Side-chain choices in a minibinder for an Enterovibrio norvegicus acetyltransferase

The starting design is a 93-residue minibinder that lays its fifth strand alongside the N-terminal strand of its target, an acetyltransferase (GNAT) domain-containing protein from Enterovibrio norvegicus.

Target sequence: MTISVLTTRQLDQYLDDVSALHKLVFPDASIDISPNNELLTYGLVLDGSAAQKATNKVVGFGAVYTRKMQQGTRTFNAGIVGGIAIHPDYREKGFCSHLMAQLEFAQIQANVEHSFLFAYEPRVYHAVGYQMLHAPIHFFDTPSNQWASFVYRGGMVKSFGKENGLPIEPHTLIEFNGQVY

Starting binder: MKFKLRRLPSDDPNTARVSLVDDDGVEFVMDVFYDPDSGEWIVQLINLTENRRWSDVFADSREEAIRDSLLHLRRFQDFDVDELFDELMALIN

Here is the predicted structure of the unmutated complex.
């Protein structure tokens, strides 16, 4: 079995496969993976074991967006990890951890201080160092075209250490300055 | 397109490290190693010019891992995969 984890800013020939993966993993959700000016990178997990295929099967996906956020008087560089999906037949094999490692490397290289995600299954992201987030969030709700409070259950954060970096305050409002993805 | 190849020093004697520089001066570093914990060959490709981790490939054999890493790169750059593979194998062996 040959598995590849790669990053890209363009999906091109992978787009239909990524959409199919998201429909399989999140049948009741709409996942925004737009290649806008906040996109840092996409991450792909590819199965290349079929020797006769012109393209590898997409069995995992993730995206990272970046922007400035604010908590109280502190402004910081943030990452937003979204659209994380692993094909059900490829779970429990460490591929999510490998994908998250690639996305983390990209965030660290982009000077992200705090990385946010909203998990259906927080245990997966605890394993790669994310902790539960409890802070209220103010965000832009794209469907309603309004600024709003984001109601969430599985919000998580990981901070990338610089000496004397301040942690996220546990109960102080975070201004996301945009959509959640 | 052609790559200039150079084997680099590695602190880990079980890791082969190769610099690949394309005709435009873009430099990649490829690390090739076996992970005894997973039982897999791993190829990690970093674009040094853009400071970007390009790909990680996990395969049952070293040759498969290298070839698949080149196939992924080929989707974004035009080069002869078989020719570059042969050059890499000659340099690493």
């Amino acid at each position: 079995m040959t598995i590849s984890v790669l990053t890209t800013r363009q999906l091109d020939q992978y787009l239909d496969d990524v959409s199919a993966l998201h429909k399989l993993v999140f049948p009741d959700a709409s996942i925004d993976i737009s290649p806008n000016n906040e996109l840092l990178t996409y991450g792909l997990v590819l199965d290349g074991s079929a020797a006769q295929k012109a393209t590898n099967k997409v069995v995992g996906f993730g995206a990272v967006y970046t922007r400035k956020m604010q908590q109280g008087t502190r402004t910081f560089n943030a990452g937003i990890v979204g659209g994380i999906a692993i094909h059900p037949d490829y779970r429990e094999k460490g591929f999510c951890s490998h994908l998250m490692a690639q996305l983390e490397f990209a965030q660290i290289q982009a000077n992200v201080e705090h990385s946010f995600l909203f998990a259906y299954e927080p245990r997966v992201y605890h394993a790669v160092g994310y902790q539960m987030l409890h802070a209220p969030i103010h965000f832009f709700d794209t469907p309603s075209n309004q600024w709003a409070s984001f109601v969430y259950r599985g919000g998580m954060v990981k901070s990338f250490g610089k000496e004397n970096g301040l942690p996220i305050e546990p109960h102080t409002l975070i201004e996301f300055n945009g959509q959640v993805y | 397109m052609k790559f200039k190849l150079r084997r680099l020093p590695s602190d880990d004697p079980n890791t082969a490290r190769v610099s690949l520089v394309d005709d435009d001066g873009v430099e990649f570093v490829m690390d090739v190693f076996y992970d005894p914990d997973s039982g897999e060959w791993i190829v990690q490709l970093i674009n040094l010019t853009e400071n970007r981790r390009w790909s990680d490939v996990f395969a049952d054999s070293r040759e498969e891992a290298i070839r698949d890493s080149l196939l992924h790169l080929r989707r974004f750059q035009d080069f002869d995969v078989d020719e570059l593979f042969d050059e890499l194998m000659a340099l690493i062996n």

Binder Asp56 and Phe58 pair backbone to backbone with target Val5 and Ile3, while the binder's first helix meets target Thr2, Ser4, Leu6 and Tyr14. All structures and effects on binding here are computed, presumably reasonable guesses rather than measurements. Each variant is made from, and compared with, the parent, meaning the best design so far.

1. Problem: Binder Arg75, on the first helix, hydrogen-bonds to and rests against target Tyr14. If R75L were made, would predicted binding suffer? Solution: Yes, it would, and the parent stays. The variant cannot be placed reliably on the target, which suggests that leucine is a poor replacement for arginine's reach and polar tip.

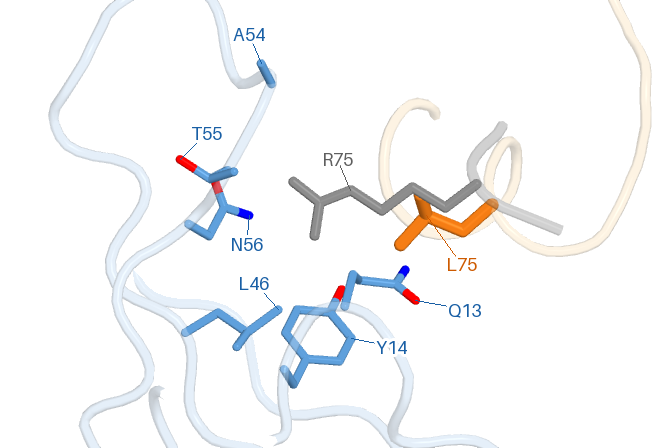
R75L near target Gln13, Tyr14, Ala54 and Thr55, with the old side chain gray, the new one orange and target residues blue. Only one of the repeated predictions is pictured each time, with dashes for its possible hydrogen bonds; the discussion ignores those that don't recur across predictions.

2. Problem: Binder Ala59, on the fifth strand, sits against target Thr2. Is A59R predicted to be deleterious to binding? Solution: Yes, it is deleterious and is dropped. No dependable arrangement of the complex emerges, possibly because arginine is too large for this spot.

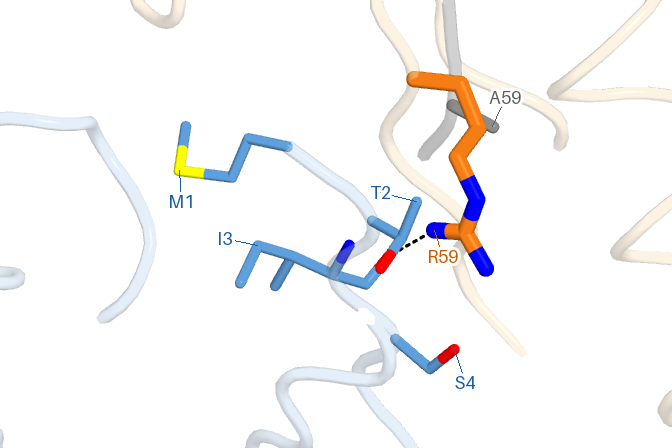
A59R beside target Met1, Thr2, Ile3 and Ser4.

3. Problem: Binder Asp68, on the first helix, also leans on target Thr2. Would one anticipate the D68E variant to bind less well than the parent? Solution: No; far better binding is predicted, and this becomes the parent. Glu68 keeps the contact, and binder Glu64 now meets target Thr2 too. The extra methylene may let the helix settle more comfortably against the target strand.

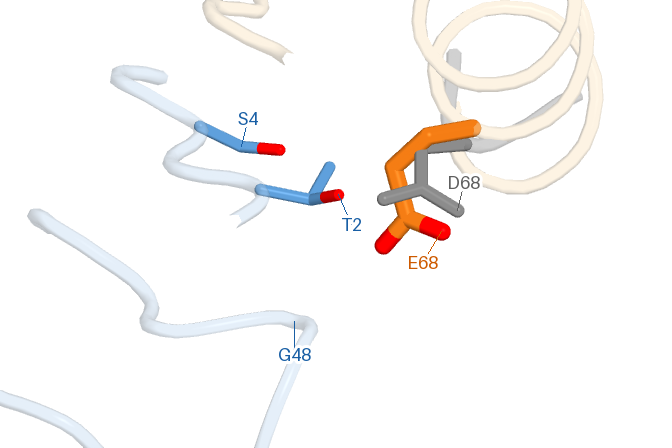
D68E with target Thr2, Ser4 and Gly48.

4. Problem: Binder Val57, on the fifth strand, only grazes target Thr2, Ile3 and Ser4. Is the V57A variant expected to hold on as well as before? Solution: No, its predicted hold is far weaker, so valine stays. The variant's placement is uncertain. Such light contacts hardly explain the loss, but valine favors strand structure more than alanine does and may brace the pairing.

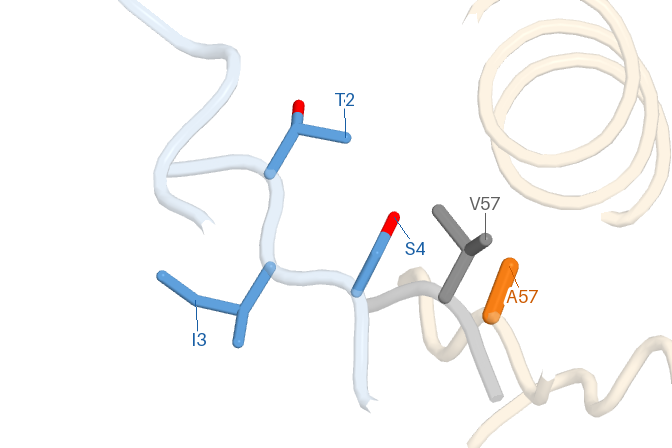
V57A alongside target Thr2, Ile3 and Ser4.

5. Problem: Binder Ala59 still lies against target Thr2. If A59L were made, would predicted binding suffer? Solution: Yes, severely, and alanine is retained. The complex again has no trustworthy geometry. Since a charged and a hydrophobic replacement both fare worse, size is the likely obstacle.

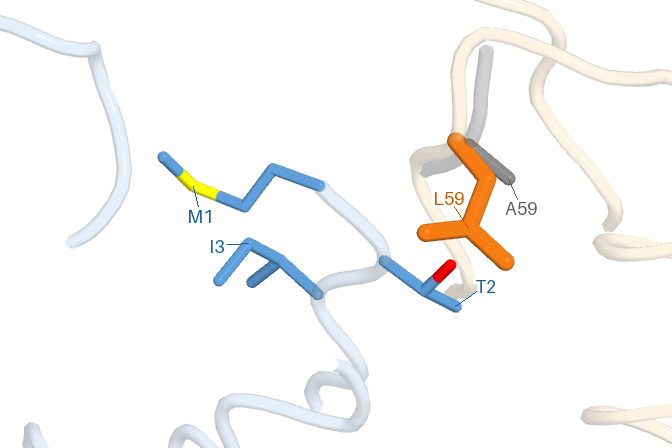
A59L laid onto the parent's pose, with target Met1, Thr2 and Ile3.

6. Problem: Binder Glu68 rests on target Thr2. Is E68S deleterious to modelled binding? Solution: Yes, strongly so, and glutamate stays. Ser68 merely brushes target Thr2 and Leu46. Binder His72 gains contact with that leucine, but binder Arg52 loses its hydrogen bond to the target's Thr7 backbone. Taken with D68E, this suggests that position 68 needs length.

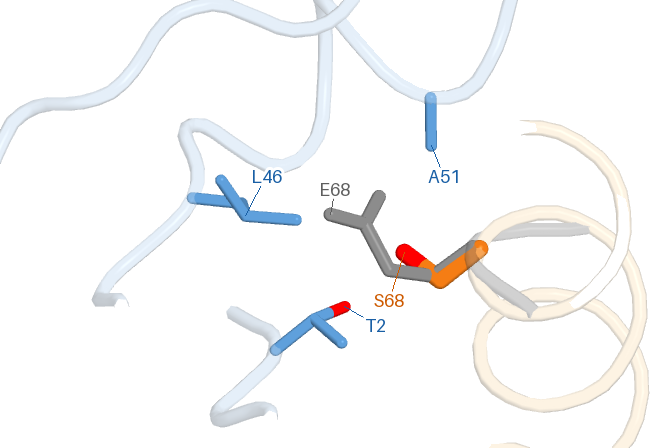
E68S with the parent laid onto the variant's pose, near target Thr2, Leu46 and Ala51.

7. Problem: Binder Trp54, on the fifth strand, makes only glancing contact with target Leu6 and Thr7. Would one anticipate weaker binding from W54Y? Solution: No, comparable binding is predicted, and the parent is unchanged. Tyr54 just skims target Val5, Leu6 and Thr7, while binder Arg52, Glu64 and Arg75 give up contacts with target Thr7, Thr2 and Tyr14, respectively. One loosely engaged ring apparently replaces another.

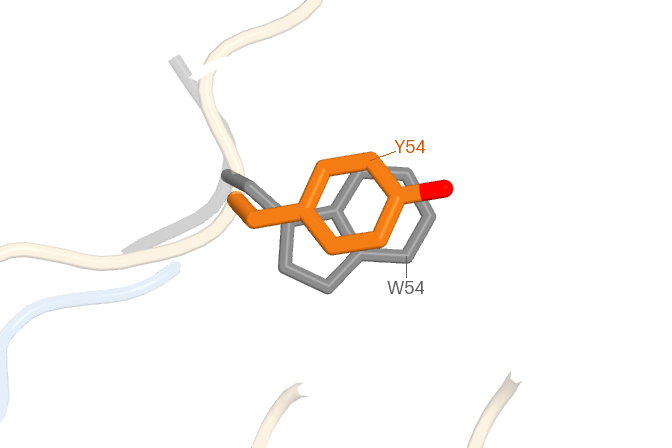
W54Y on the binder, with no target residue near enough to be drawn.

8. Problem: Binder Arg53, on the fifth strand, lies against Phe105 of a target helix. Is the R53W variant expected to hold on as well as before? Solution: Yes, about as well in the prediction, and it is not carried forward. Trp53 touches target Gln102 and Phe105, the backbones of binder residues 53 and 54 bond to target Thr7, and binder Arg75 meets target Gln13. The added contacts bring no clear gain, so they do not account for the outcome.

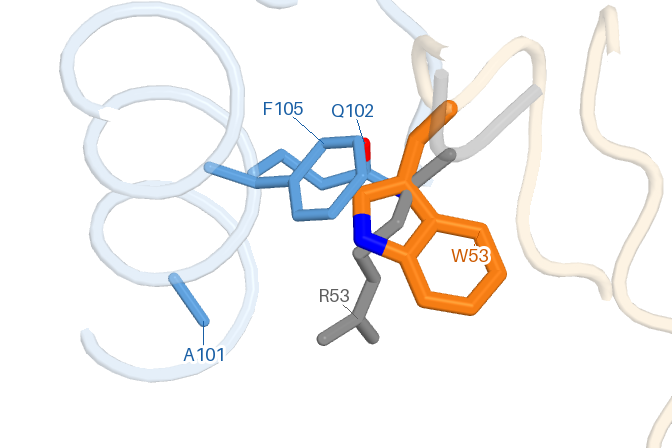
R53W facing target Ala101, Gln102 and Phe105.

9. Problem: Binder Trp54 remains in faint contact with target Leu6 and Thr7. If W54F were made, would predicted binding suffer? Solution: No, it would actually improve, giving a new parent. Phe54 nestles against target Leu6 and pairs backbones with Thr7, and binder Phe76 reaches target Thr8. Binder Arg52, His72 and Arg75 lose contacts with target Thr7, Leu6 and Tyr14, respectively. A compact, wholly nonpolar ring probably suits the target leucine better than tryptophan or tyrosine does.

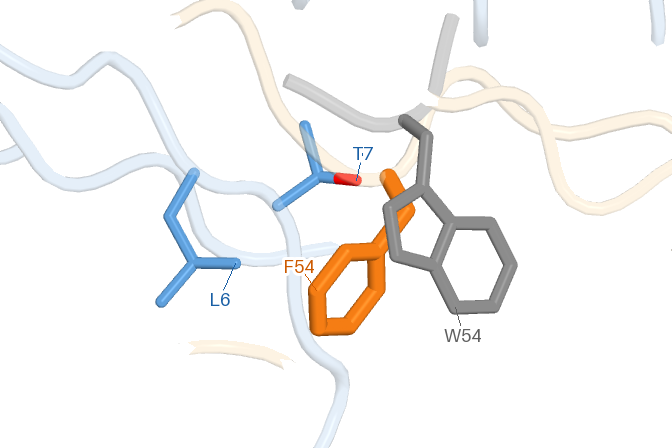
W54F next to target Leu6 and Thr7.

10. Problem: Binder Phe58 pairs its backbone with target Ile3 and leans on target His98. Is F58L predicted to be deleterious to binding? Solution: No, it is roughly neutral, and the parent stands. Leu58 keeps both contacts and adds target Phe95. Binder Ile42 and Asp56 pick up target His98, while binder Arg53 and Phe54 shed contacts further along the strand. The gains and losses may cancel.

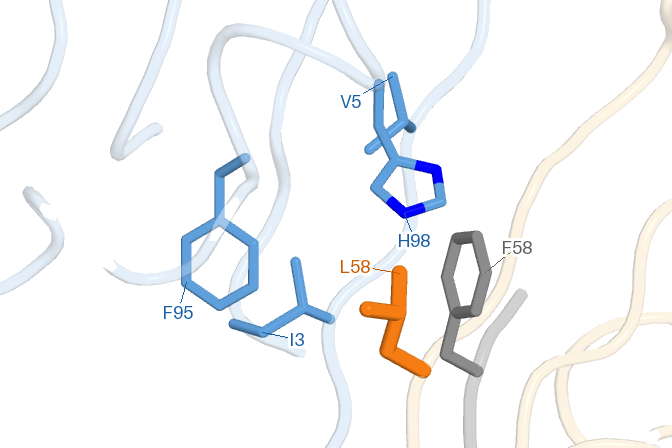
F58L among target Ile3, Val5, Phe95 and His98.

11. Problem: Binder Arg53 now touches target Gln102 and Phe105, and its backbone bonds to target Thr7. Would one anticipate the R53Y variant to bind less well than the parent? Solution: Yes, weaker binding is predicted, so arginine stays. Tyr53 preserves those contacts, and binder Arg52 and Arg75 gain others with target Thr7 and Tyr14. The contacts leave the decline unexplained, and tryptophan's neutrality in an earlier parent argues against blaming rings in general.

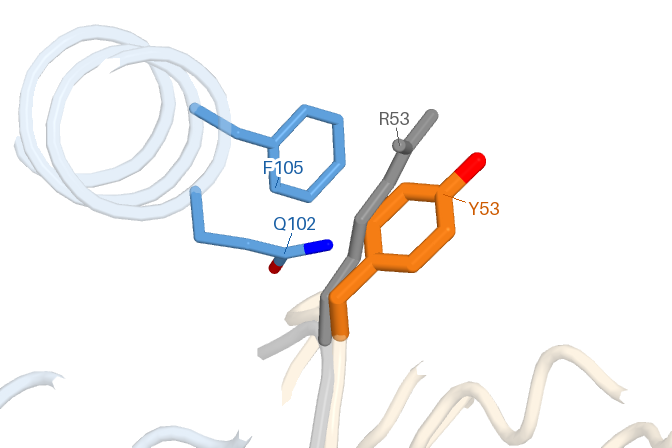
R53Y opposite target Gln102 and Phe105.

12. Problem: In this parent, binder Arg75 lies along target Gln13 and Thr55 and hydrogen-bonds to the target's Ala54 backbone. Is the R75Q variant expected to hold on as well as before? Solution: No, its predicted hold is much weaker, and it is set aside. Gln75 bonds to target Gln13 and Tyr14 instead. Binder His72 regains target Leu6, but binder Phe54 and Phe76 lose their packing against target Leu6 and Thr8. Glutamine, like leucine, lacks arginine's length and charge, either of which may matter.

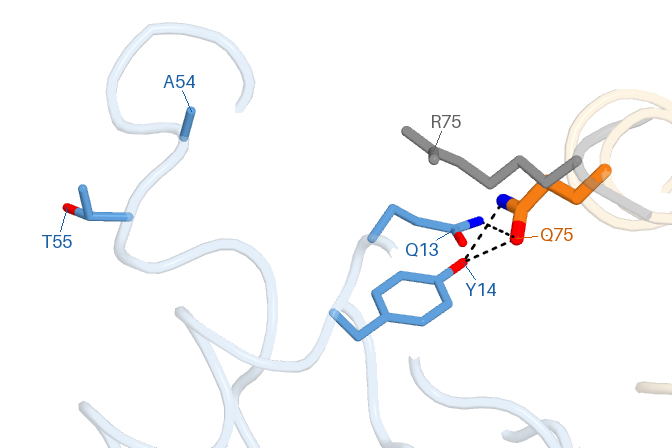
R75Q with target Gln13, Tyr14, Ala54 and Thr55.

13. Problem: Binder Phe58 contacts target Ile3 through its backbone and rests on target His98. If F58I were made, would predicted binding suffer? Solution: No, it would hold about steady, and the parent is kept. Ile58 maintains both contacts. Binder Ile42 and Asp56 gain target His98, while the backbone bonds from binder Arg53 and Phe54 to target Thr7 lapse. As with leucine, hydrophobic bulk seems sufficient without a ring.

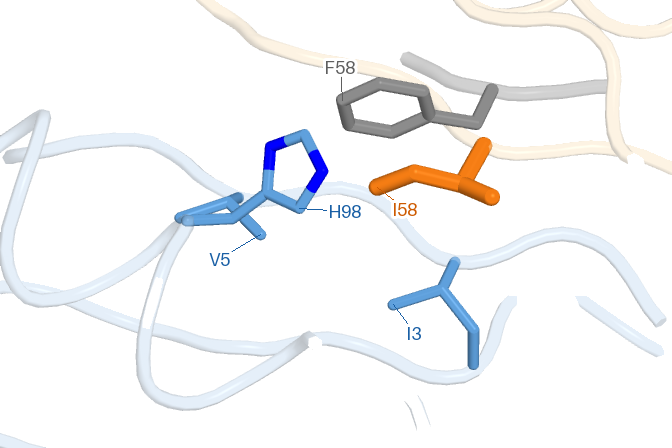
F58I near target Ile3, Val5 and His98.

14. Problem: Binder Asp60, in the loop after the fifth strand, hydrogen-bonds to the backbone of target Met1. Is D60S deleterious to modelled binding? Solution: No, it is about neutral and is not adopted. Ser60 has no consistent partner on the target, while binder Arg52 gains a hydrogen bond to target Thr7. A bond to a probably mobile chain end may be worth little.

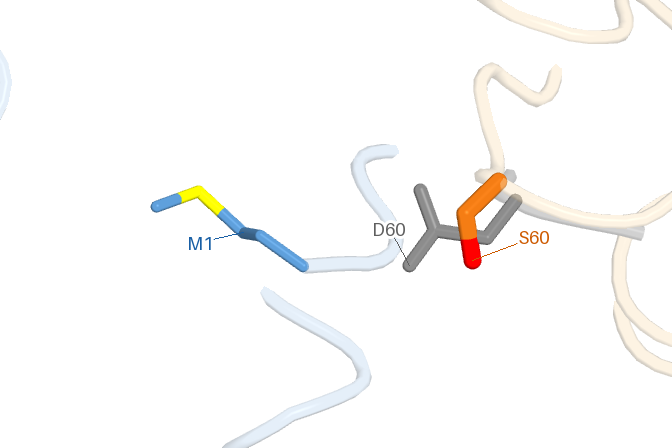
D60S beside target Met1.

15. Problem: Binder Asp56, on the fifth strand, pairs backbones with target Val5 and hydrogen-bonds to target Gln102. Would one anticipate the D56I variant to bind less well than the parent? Solution: No; better binding is predicted, and the substitution is kept. Ile56 retains the pairing and presses against both residues. Binder Arg52 bonds to the target's Thr7 backbone, and binder Arg75's backbone bonds to target Gln13. Isoleucine likely helps by favoring a strand and covering the nonpolar valine.

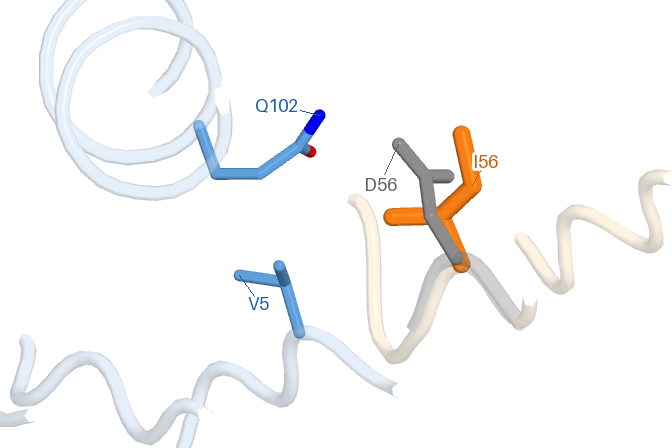
D56I with target Val5 and Gln102.

The best design overall is D68E+W54F+D56I, which has a confidently modelled interface and is predicted to bind far better than the start.

Final binder: MKFKLRRLPSDDPNTARVSLVDDDGVEFVMDVFYDPDSGEWIVQLINLTENRRFSIVFADSREEAIRESLLHLRRFQDFDVDELFDELMALIN

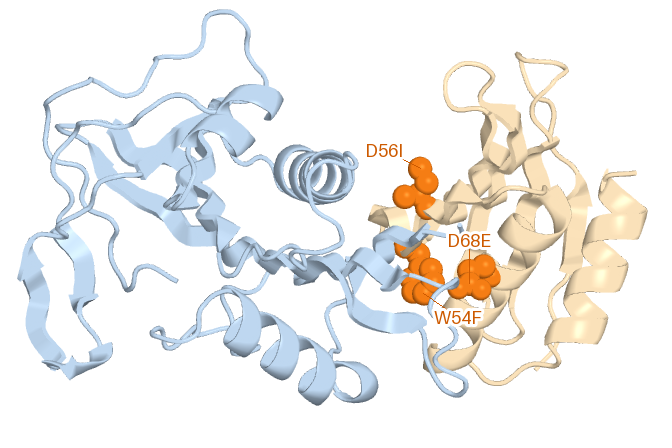
The whole final complex, with the target pale blue, the binder pale orange and side chains that differ from the start as orange spheres.

Against this target, the predictions favor a binder strand that pairs with target Ile3, Val5 and Thr7 and carries nonpolar side chains: phenylalanine at 54, isoleucine at 56, valine at 57 and a small alanine at 59. On the binder helix they favor long, charged residues, with Glu68 against target Thr2 and Arg75 reaching target Gln13 and the Ala54–Thr55 loop. Binder position 58 accepts phenylalanine, leucine or isoleucine, 60 tolerates serine, and 53 tolerates tryptophan in the parent tested. The predictions argue against bulk at 59, alanine at 57, serine at 68, tyrosine at 53 and shorter, uncharged side chains at 75.